# A nanobody against a helical face of a TonB C-terminal domain-containing protein

The target is a TonB C-terminal domain-containing protein from Bacteroidota, possibly a single domain of it: MKNITKTILMSLILFLSISANAQKTPYYNTQEQAIEAAYIAFDNEMNSGELKEWATSKGIKGSYTFDITIGGKKGEVYTVSTIERSEDGEIGHQNSLKNYVKLMRMPFKLPKDRSYKFRYEFKF

The starting binder is a 120-residue nanobody: QVQLQESGGGLVQAGGSLRLSCAASGRTDGILTMAWFRQTPGKEREFVAAIALITGSTLYADSVKGRLTISRGNAKNTVSLQMNVLKPDDTAVYYCAARDVDTPGPYSYWGQGTQVTVSS

In silico complex, binder last:
Amino acid sequence: MKNITKTILMSLILFLSISANAQKTPYYNTQEQAIEAAYIAFDNEMNSGELKEWATSKGIKGSYTFDITIGGKKGEVYTVSTIERSEDGEIGHQNSLKNYVKLMRMPFKLPKDRSYKFRYEFKF
Amino acid sequence: QVQLQESGGGLVQAGGSLRLSCAASGRTDGILTMAWFRQTPGKEREFVAAIALITGSTLYADSVKGRLTISRGNAKNTVSLQMNVLKPDDTAVYYCAARDVDTPGPYSYWGQGTQVTVSS
Repeated sequence: MKNITKTILMSLILFLSISANAQKTPYYNTQEQAIEAAYIAFDNEMNSGELKEWATSKGIKGSYTFDITIGGKKGEVYTVSTIERSEDGEIGHQNSLKNYVKLMRMPFKLPKDRSYKFRYEFKF
Repeated sequence: QVQLQESGGGLVQAGGSLRLSCAASGRTDGILTMAWFRQTPGKEREFVAAIALITGSTLYADSVKGRLTISRGNAKNTVSLQMNVLKPDDTAVYYCAARDVDTPGPYSYWGQGTQVTVSS
């Protein structure tokens, strides 16, 4: 519990830094805009972000494909549904990753009355 | 179904500049993001920069921030990488990559690569 809370706090600090560097928090209200921006945000986390650091510290191996739904003015992750796990993946790592992703915030705003679904593969 | 062609690589002195270009052709309607990766022998491909084609959002690896700039080109489905203040460590094969709406996960389309060599 304490480690999860510390991870969430570090994620929020990182996202705030990215938002400040972008000048303004963008607002997107079409599926293509939202999905494009989500791919960039997750690519950032996998390249050098806090998610990658957290996953490395947990020894996560394999790849995990989820359907992710996002929305709201805070860029919330509403749902994370498992689609596929690679042979060298582990169910415990899958569950931990799902929980991590569920608590993430997108660095952009979305409408309150809609959600946007996209599929993302996390490869470690 | 999508072909990517890089251009603009070459030999440059340290501190110099190069501009790489990548053009996508074929069935490009669904391309959402384009990116540059680079690879040195014996290592995995390293992310350099990405751009969302509709929103213009960009992302850079920390190692290249402030020196390399990705932008959408004048032609549709073209991106460029302006490379300034080049260092010998920037020597690599640079690959253009693209992700479309129908292929979730890693970038699905890759170019053949263009060599960038930075001499001391």

The site centres on a helical stretch of the target, where acidic Glu32, Glu36 and Asp43 lie among hydrophobic Ile35, Tyr39 and Ile40. The nanobody's CDR1 and CDR2 loops meet this stretch, while CDR3 also reaches a target strand bearing Arg119, Tyr120 and Glu121. Numbering is sequential along each chain and follows no antibody scheme.

Each round tests mutations in the best design so far, called the incumbent. All structures, and all gains or losses in binding, are computed estimates rather than measurements.

## The loops facing the helix

Round 1 sets L32M against the starting design, and the predicted advantage lies with that incumbent. Binder Leu32, in CDR1, rests against target Ile35, Glu36 and Tyr39. The variant cannot be placed reliably on the target, so its contacts are unknown, but a longer, more flexible side chain may be harder to accommodate here.

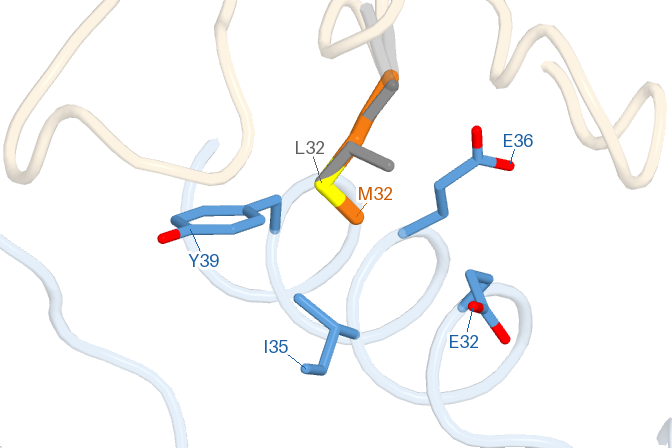
L32M beside target Glu32, Ile35, Glu36 and Tyr39, with the old side chain in gray, the new in orange and target residues in blue. Each close-up shows one of several predicted models, with close polar atoms joined by dashes; the text follows the consensus of the predictions, so the two can differ.

Applied to the incumbent in round 2, R99K is predicted to disfavor binding. Arg99, in CDR3, lies against target Tyr39 and forms a salt bridge with Asp43. Lysine retains the charge yet yields no dependable complex, suggesting that arginine's reach and flat guanidinium group also matter.

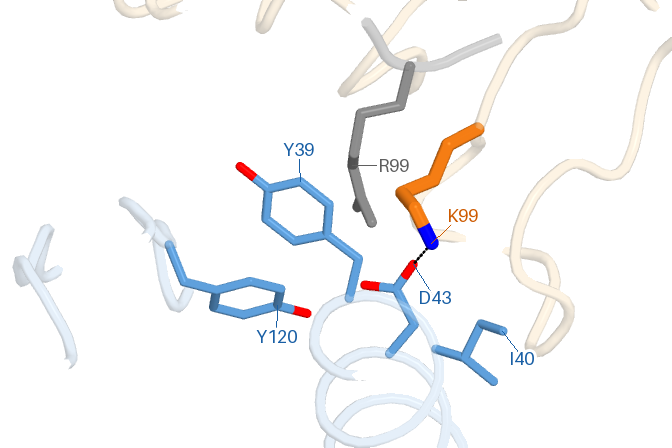
R99K with target Tyr39, Ile40, Asp43 and Tyr120.

Round 3 introduces T55W+S57G in CDR2, and predicted affinity worsens. Binder Thr55 contacts target Tyr28 and Gln33 and hydrogen-bonds to Glu36 through both backbone and side chain; binder Ser57 only grazes Tyr28 and Ile40. The variant's position is uncertain. Tryptophan may crowd the site or glycine may loosen the loop, and the two effects cannot be separated.

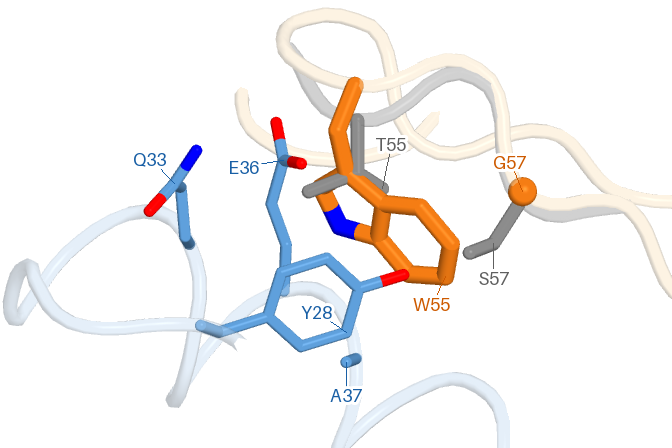
T55W+S57G laid onto the earlier design's pose, with target Tyr28, Gln33, Glu36 and Ala37.

L59R+R99N, when placed in the incumbent in round 4, shifts modelled binding unfavorably. Leu59, in CDR2, sits against target Asp43 and Asn44, so both mutations alter partners of Asp43. No trustworthy arrangement emerges to suggest that the new arginine can replace the salt bridge of the old one.

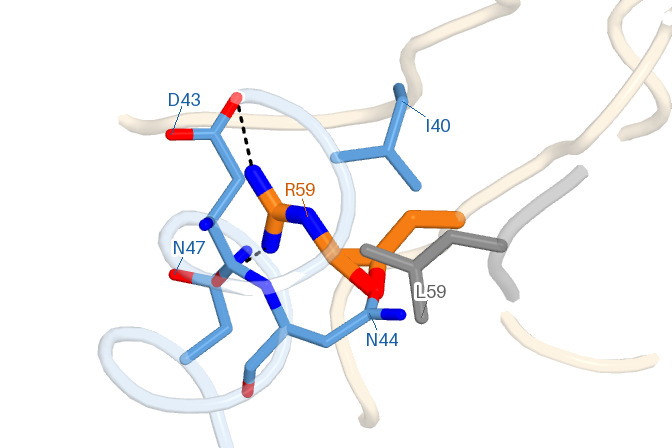
L59R with target Ile40, Asp43, Asn44 and Asn47.

Round 5 assesses L59R alone, and its computed binding is weaker than the incumbent's. Although a positive charge near target Asp43 looks attractive, the variant has no well-defined placement. Leucine's compact nonpolar surface probably fits against Asp43 and Asn44 better than a long, charged chain.

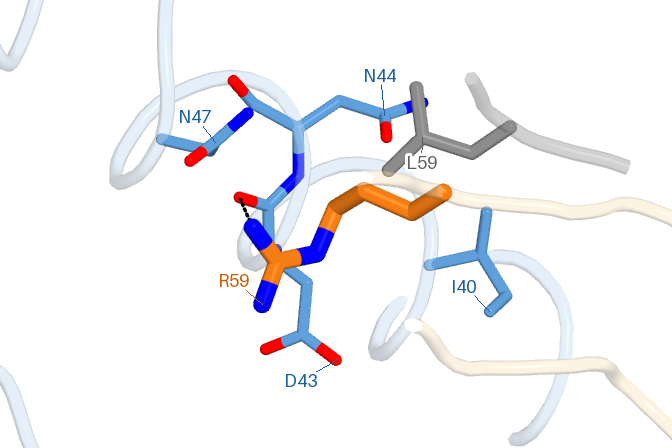
The single mutation L59R beside target Ile40, Asp43, Asn44 and Asn47.

In round 6, the L53P+R99N variant's engagement with the target is expected to fade. The backbone of Leu53, in CDR2, hydrogen-bonds to target Glu36, and proline has no amide hydrogen to donate. Asparagine, meanwhile, cannot form a salt bridge with target Asp43. Either loss could be responsible, and the modelled complex is too uncertain to distinguish them.

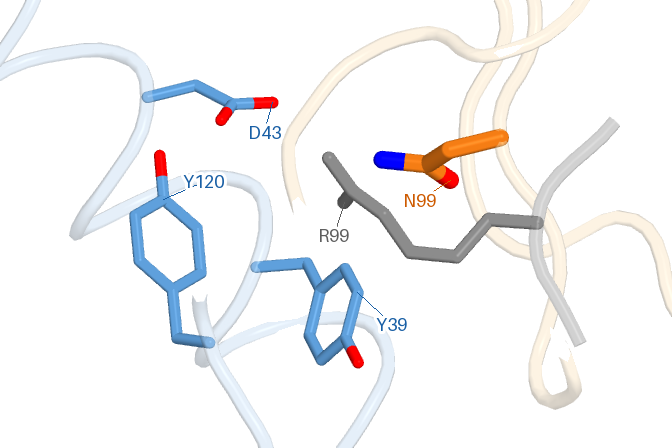
R99N with target Tyr39, Asp43 and Tyr120.

Round 7 compares L32D with the incumbent, still the starting design, and the prediction favors the incumbent. Aspartate would put a negative charge where leucine touches target Ile35, Glu36 and Tyr39. Its contacts are unresolved, but repulsion from Glu36 and the cost of burying a charge are plausible causes.

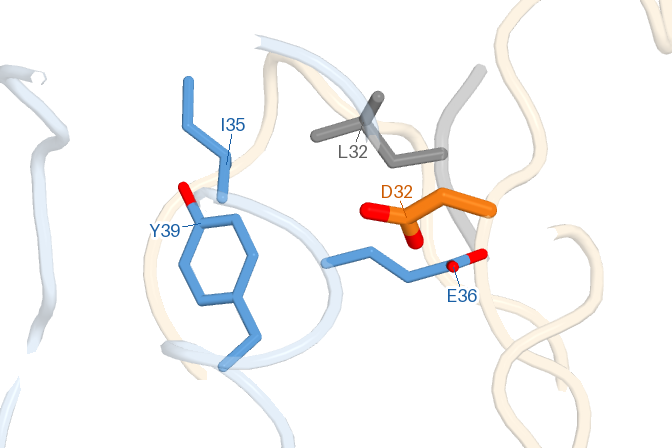
L32D with target Ile35, Glu36 and Tyr39.

Applied in round 8, T55V is predicted to favor binding strongly, and the variant becomes the incumbent. Valine resembles threonine in shape, with a methyl replacing the hydroxyl. It gives up the side-chain hydrogen bond to target Glu36 but keeps the backbone bond and the contacts with Tyr28 and Gln33, while binder Ser57 now settles against target Ile40. The position appears to suit a nonpolar group, perhaps because the hydroxyl's bond does not repay the cost of removing it from water.

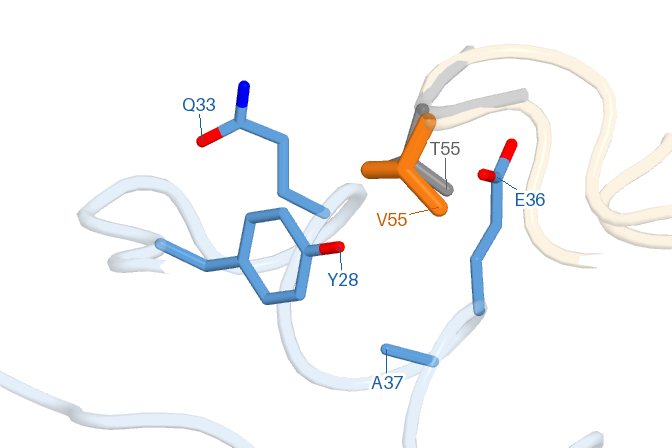
T55V with target Tyr28, Gln33, Glu36 and Ala37.

## CDR3 between the helix and the strand

Round 9 introduces R99E into the Val55 incumbent, and predicted affinity falls sharply. The binder's positive partner for target Asp43 becomes negative. No credible complex results, consistent with a salt bridge giving way to repulsion.

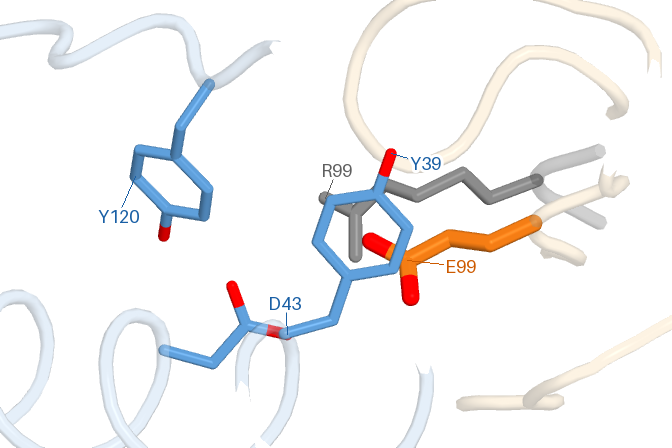
R99E with target Tyr39, Asp43 and Tyr120.

R99N, placed alone in the incumbent in round 10, shifts computed binding very unfavorably. The variant lacks a reliable placement even though asparagine is neutral. Losing arginine's pairing with target Asp43 and its long surface against Tyr39 therefore seems costly without any added repulsion.

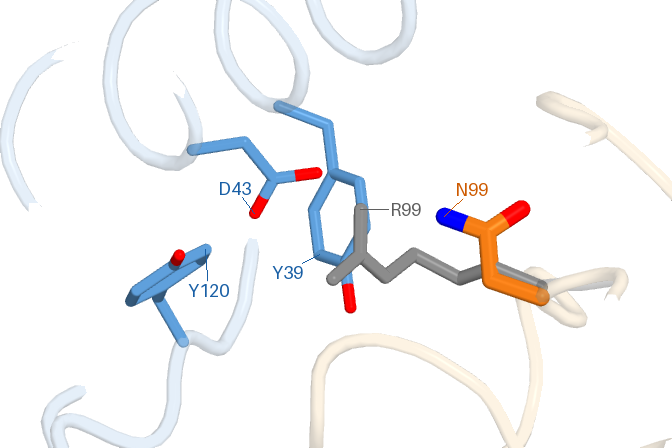
The single mutation R99N beside target Tyr39, Asp43 and Tyr120.

Round 11 assesses L32A+G105P+P106G, whose predicted binding is far stronger than the incumbent's, and all three mutations are carried forward. In CDR1, Ala32 keeps leucine's contact with target Tyr39 but loses that with Glu36. In CDR3, the proline effectively moves back one position. Where Gly105 only brushes the target strand, Pro105 lies against Arg119 and Glu121; binder Pro104 releases Arg119, and Gly106 lacks the former proline's contact with Glu121. The relocated ring may seat the loop better, although the smaller residue at position 32 could equally contribute.

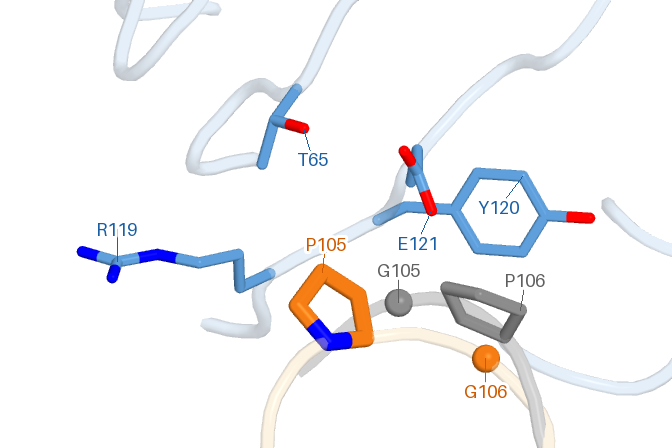
G105P+P106G with target Thr65, Arg119, Tyr120 and Glu121.

## The helical face and its margins

In round 12, the V55M+R99M variant's engagement is expected to fade markedly. Binder Val55 by now touches target Ala37 as well as Tyr28 and Gln33, a niche that methionine may overfill. At binder position 99, methionine offers length but no charge for Asp43. The new contacts are undetermined, and neither mutation can be blamed alone.

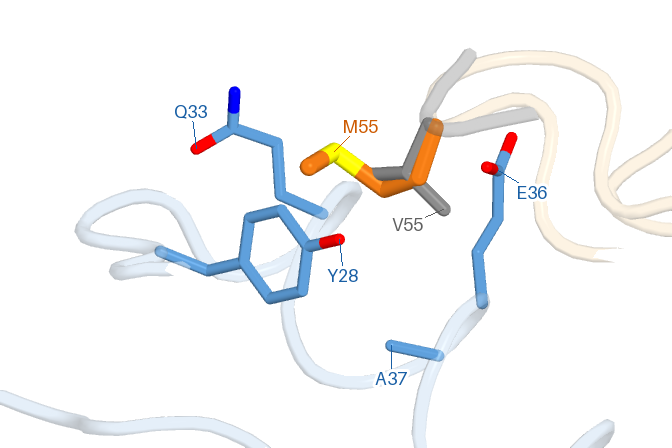
V55M laid onto the earlier design's pose, with target Tyr28, Gln33, Glu36 and Ala37.

Round 13 sets R99V+V101Y against the incumbent, which holds a large predicted advantage. Val101, in CDR3, only skims target Ile35 and Tyr39, so tyrosine could in principle add surface, yet the variant finds no convincing fit. Loss of the Arg99 salt bridge may be explanation enough, leaving the tyrosine's own effect unknown.

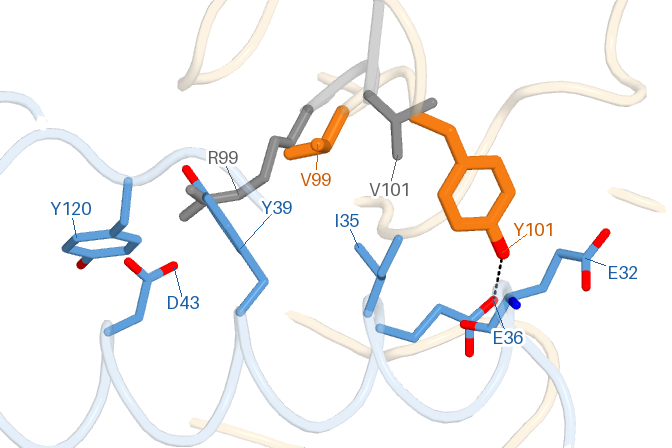
R99V+V101Y with target residues including Ile35, Glu36, Tyr39 and Asp43.

Applied to the incumbent in round 14, A32N strongly disfavors modelled binding. Binder Ala32 touches target Tyr39, whereas Asn32 lies against Glu36 instead, and neighbouring binder Thr33 loses its contact with target Ile40. The polar amide may thus displace CDR1 from the hydrophobic part of the helix.

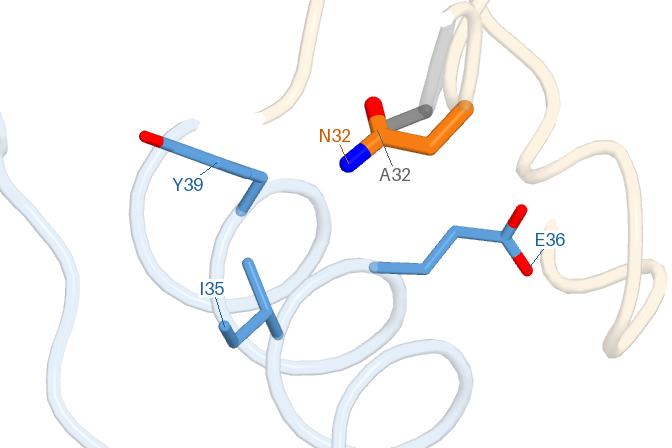
A32N with target Ile35, Glu36 and Tyr39.

Round 15 introduces I54V+V55S+L59P across CDR2, and computed affinity worsens greatly. In the incumbent, Ile54 rests on target Glu36, and both it and Val55 bond to that residue through their backbones. The mutations trim nonpolar surface at both positions and put a backbone-constraining proline where Leu59 meets target Asp43 and Asn44. Any of these could contribute, as the variant cannot be positioned with confidence.

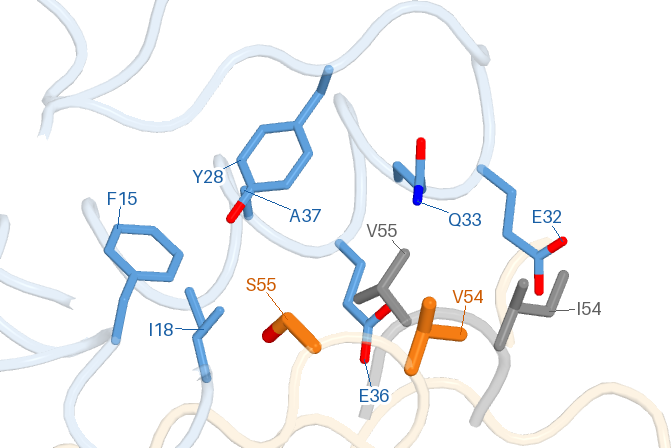
I54V+V55S with target residues including Tyr28, Glu32, Gln33, Glu36 and Ala37.

D29S+P104S, when placed in the incumbent in round 16, shifts predicted binding favorably and is retained. Neither position 29 in CDR1 nor position 104 in CDR3 touches the target consistently, before or after mutation. Elsewhere, binder Val101 gains a contact with target Tyr39 as Ala32 loses its own. The effect may be indirect, through loop shape or removal of a negative charge facing an acidic site, but the contacts do not establish a cause.

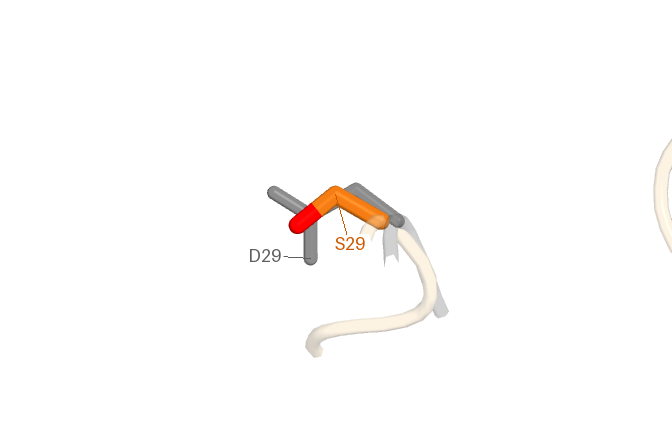
D29S, with no target residue close enough to be drawn.

## The assembled interface

The best design carries D29S+L32A+T55V+P104S+G105P+P106G. Its interface is modelled with confidence, and it is predicted to bind far better than the starting nanobody.

Its sequence is: QVQLQESGGGLVQAGGSLRLSCAASGRTSGIATMAWFRQTPGKEREFVAAIALIVGSTLYADSVKGRLTISRGNAKNTVSLQMNVLKPDDTAVYYCAARDVDTSPGYSYWGQGTQVTVSS

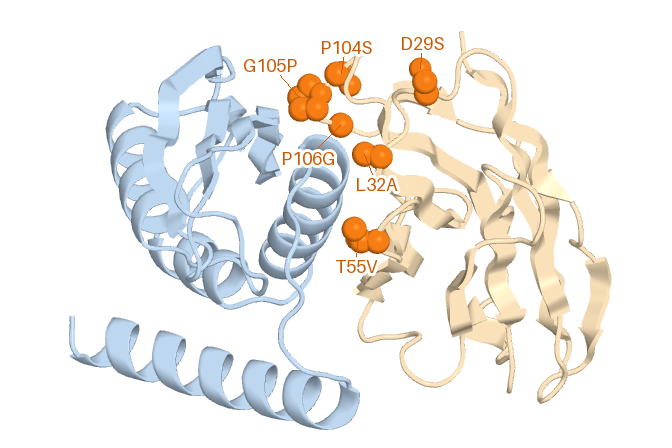
The whole final complex, with the target in pale blue, the binder in pale orange and side chains that differ from the start as orange spheres.

Against this target, the predictions favor a binder that meets Glu36 and Asp43 in different ways. The backbone of binder residues 53 to 55 hydrogen-bonds to Glu36, while Arg99 pairs with Asp43 and lies against Tyr39, a role that even lysine does not appear to fill. Around these anchors, compact nonpolar side chains are favored: valine at binder position 55 against target Tyr28, Gln33 and Ala37, and leucine at 59 against Asp43 and Asn44. Binder Thr33 and Ser57 cover target Ile40, Val101 adjoins Tyr39, and framework residues Phe47 and Tyr60 meet Asn47.

Alanine at binder position 32 and a Pro105–Gly106 segment at the target strand are favored as a group, as are serines at 29 and 104 as a pair. The predictions argue against replacing Arg99, placing arginine at 59, or putting methionine, aspartate or asparagine at 32. Prolines in CDR2, and bulky residues or serine at 55, also look unfavorable, although that evidence comes only from combined mutations.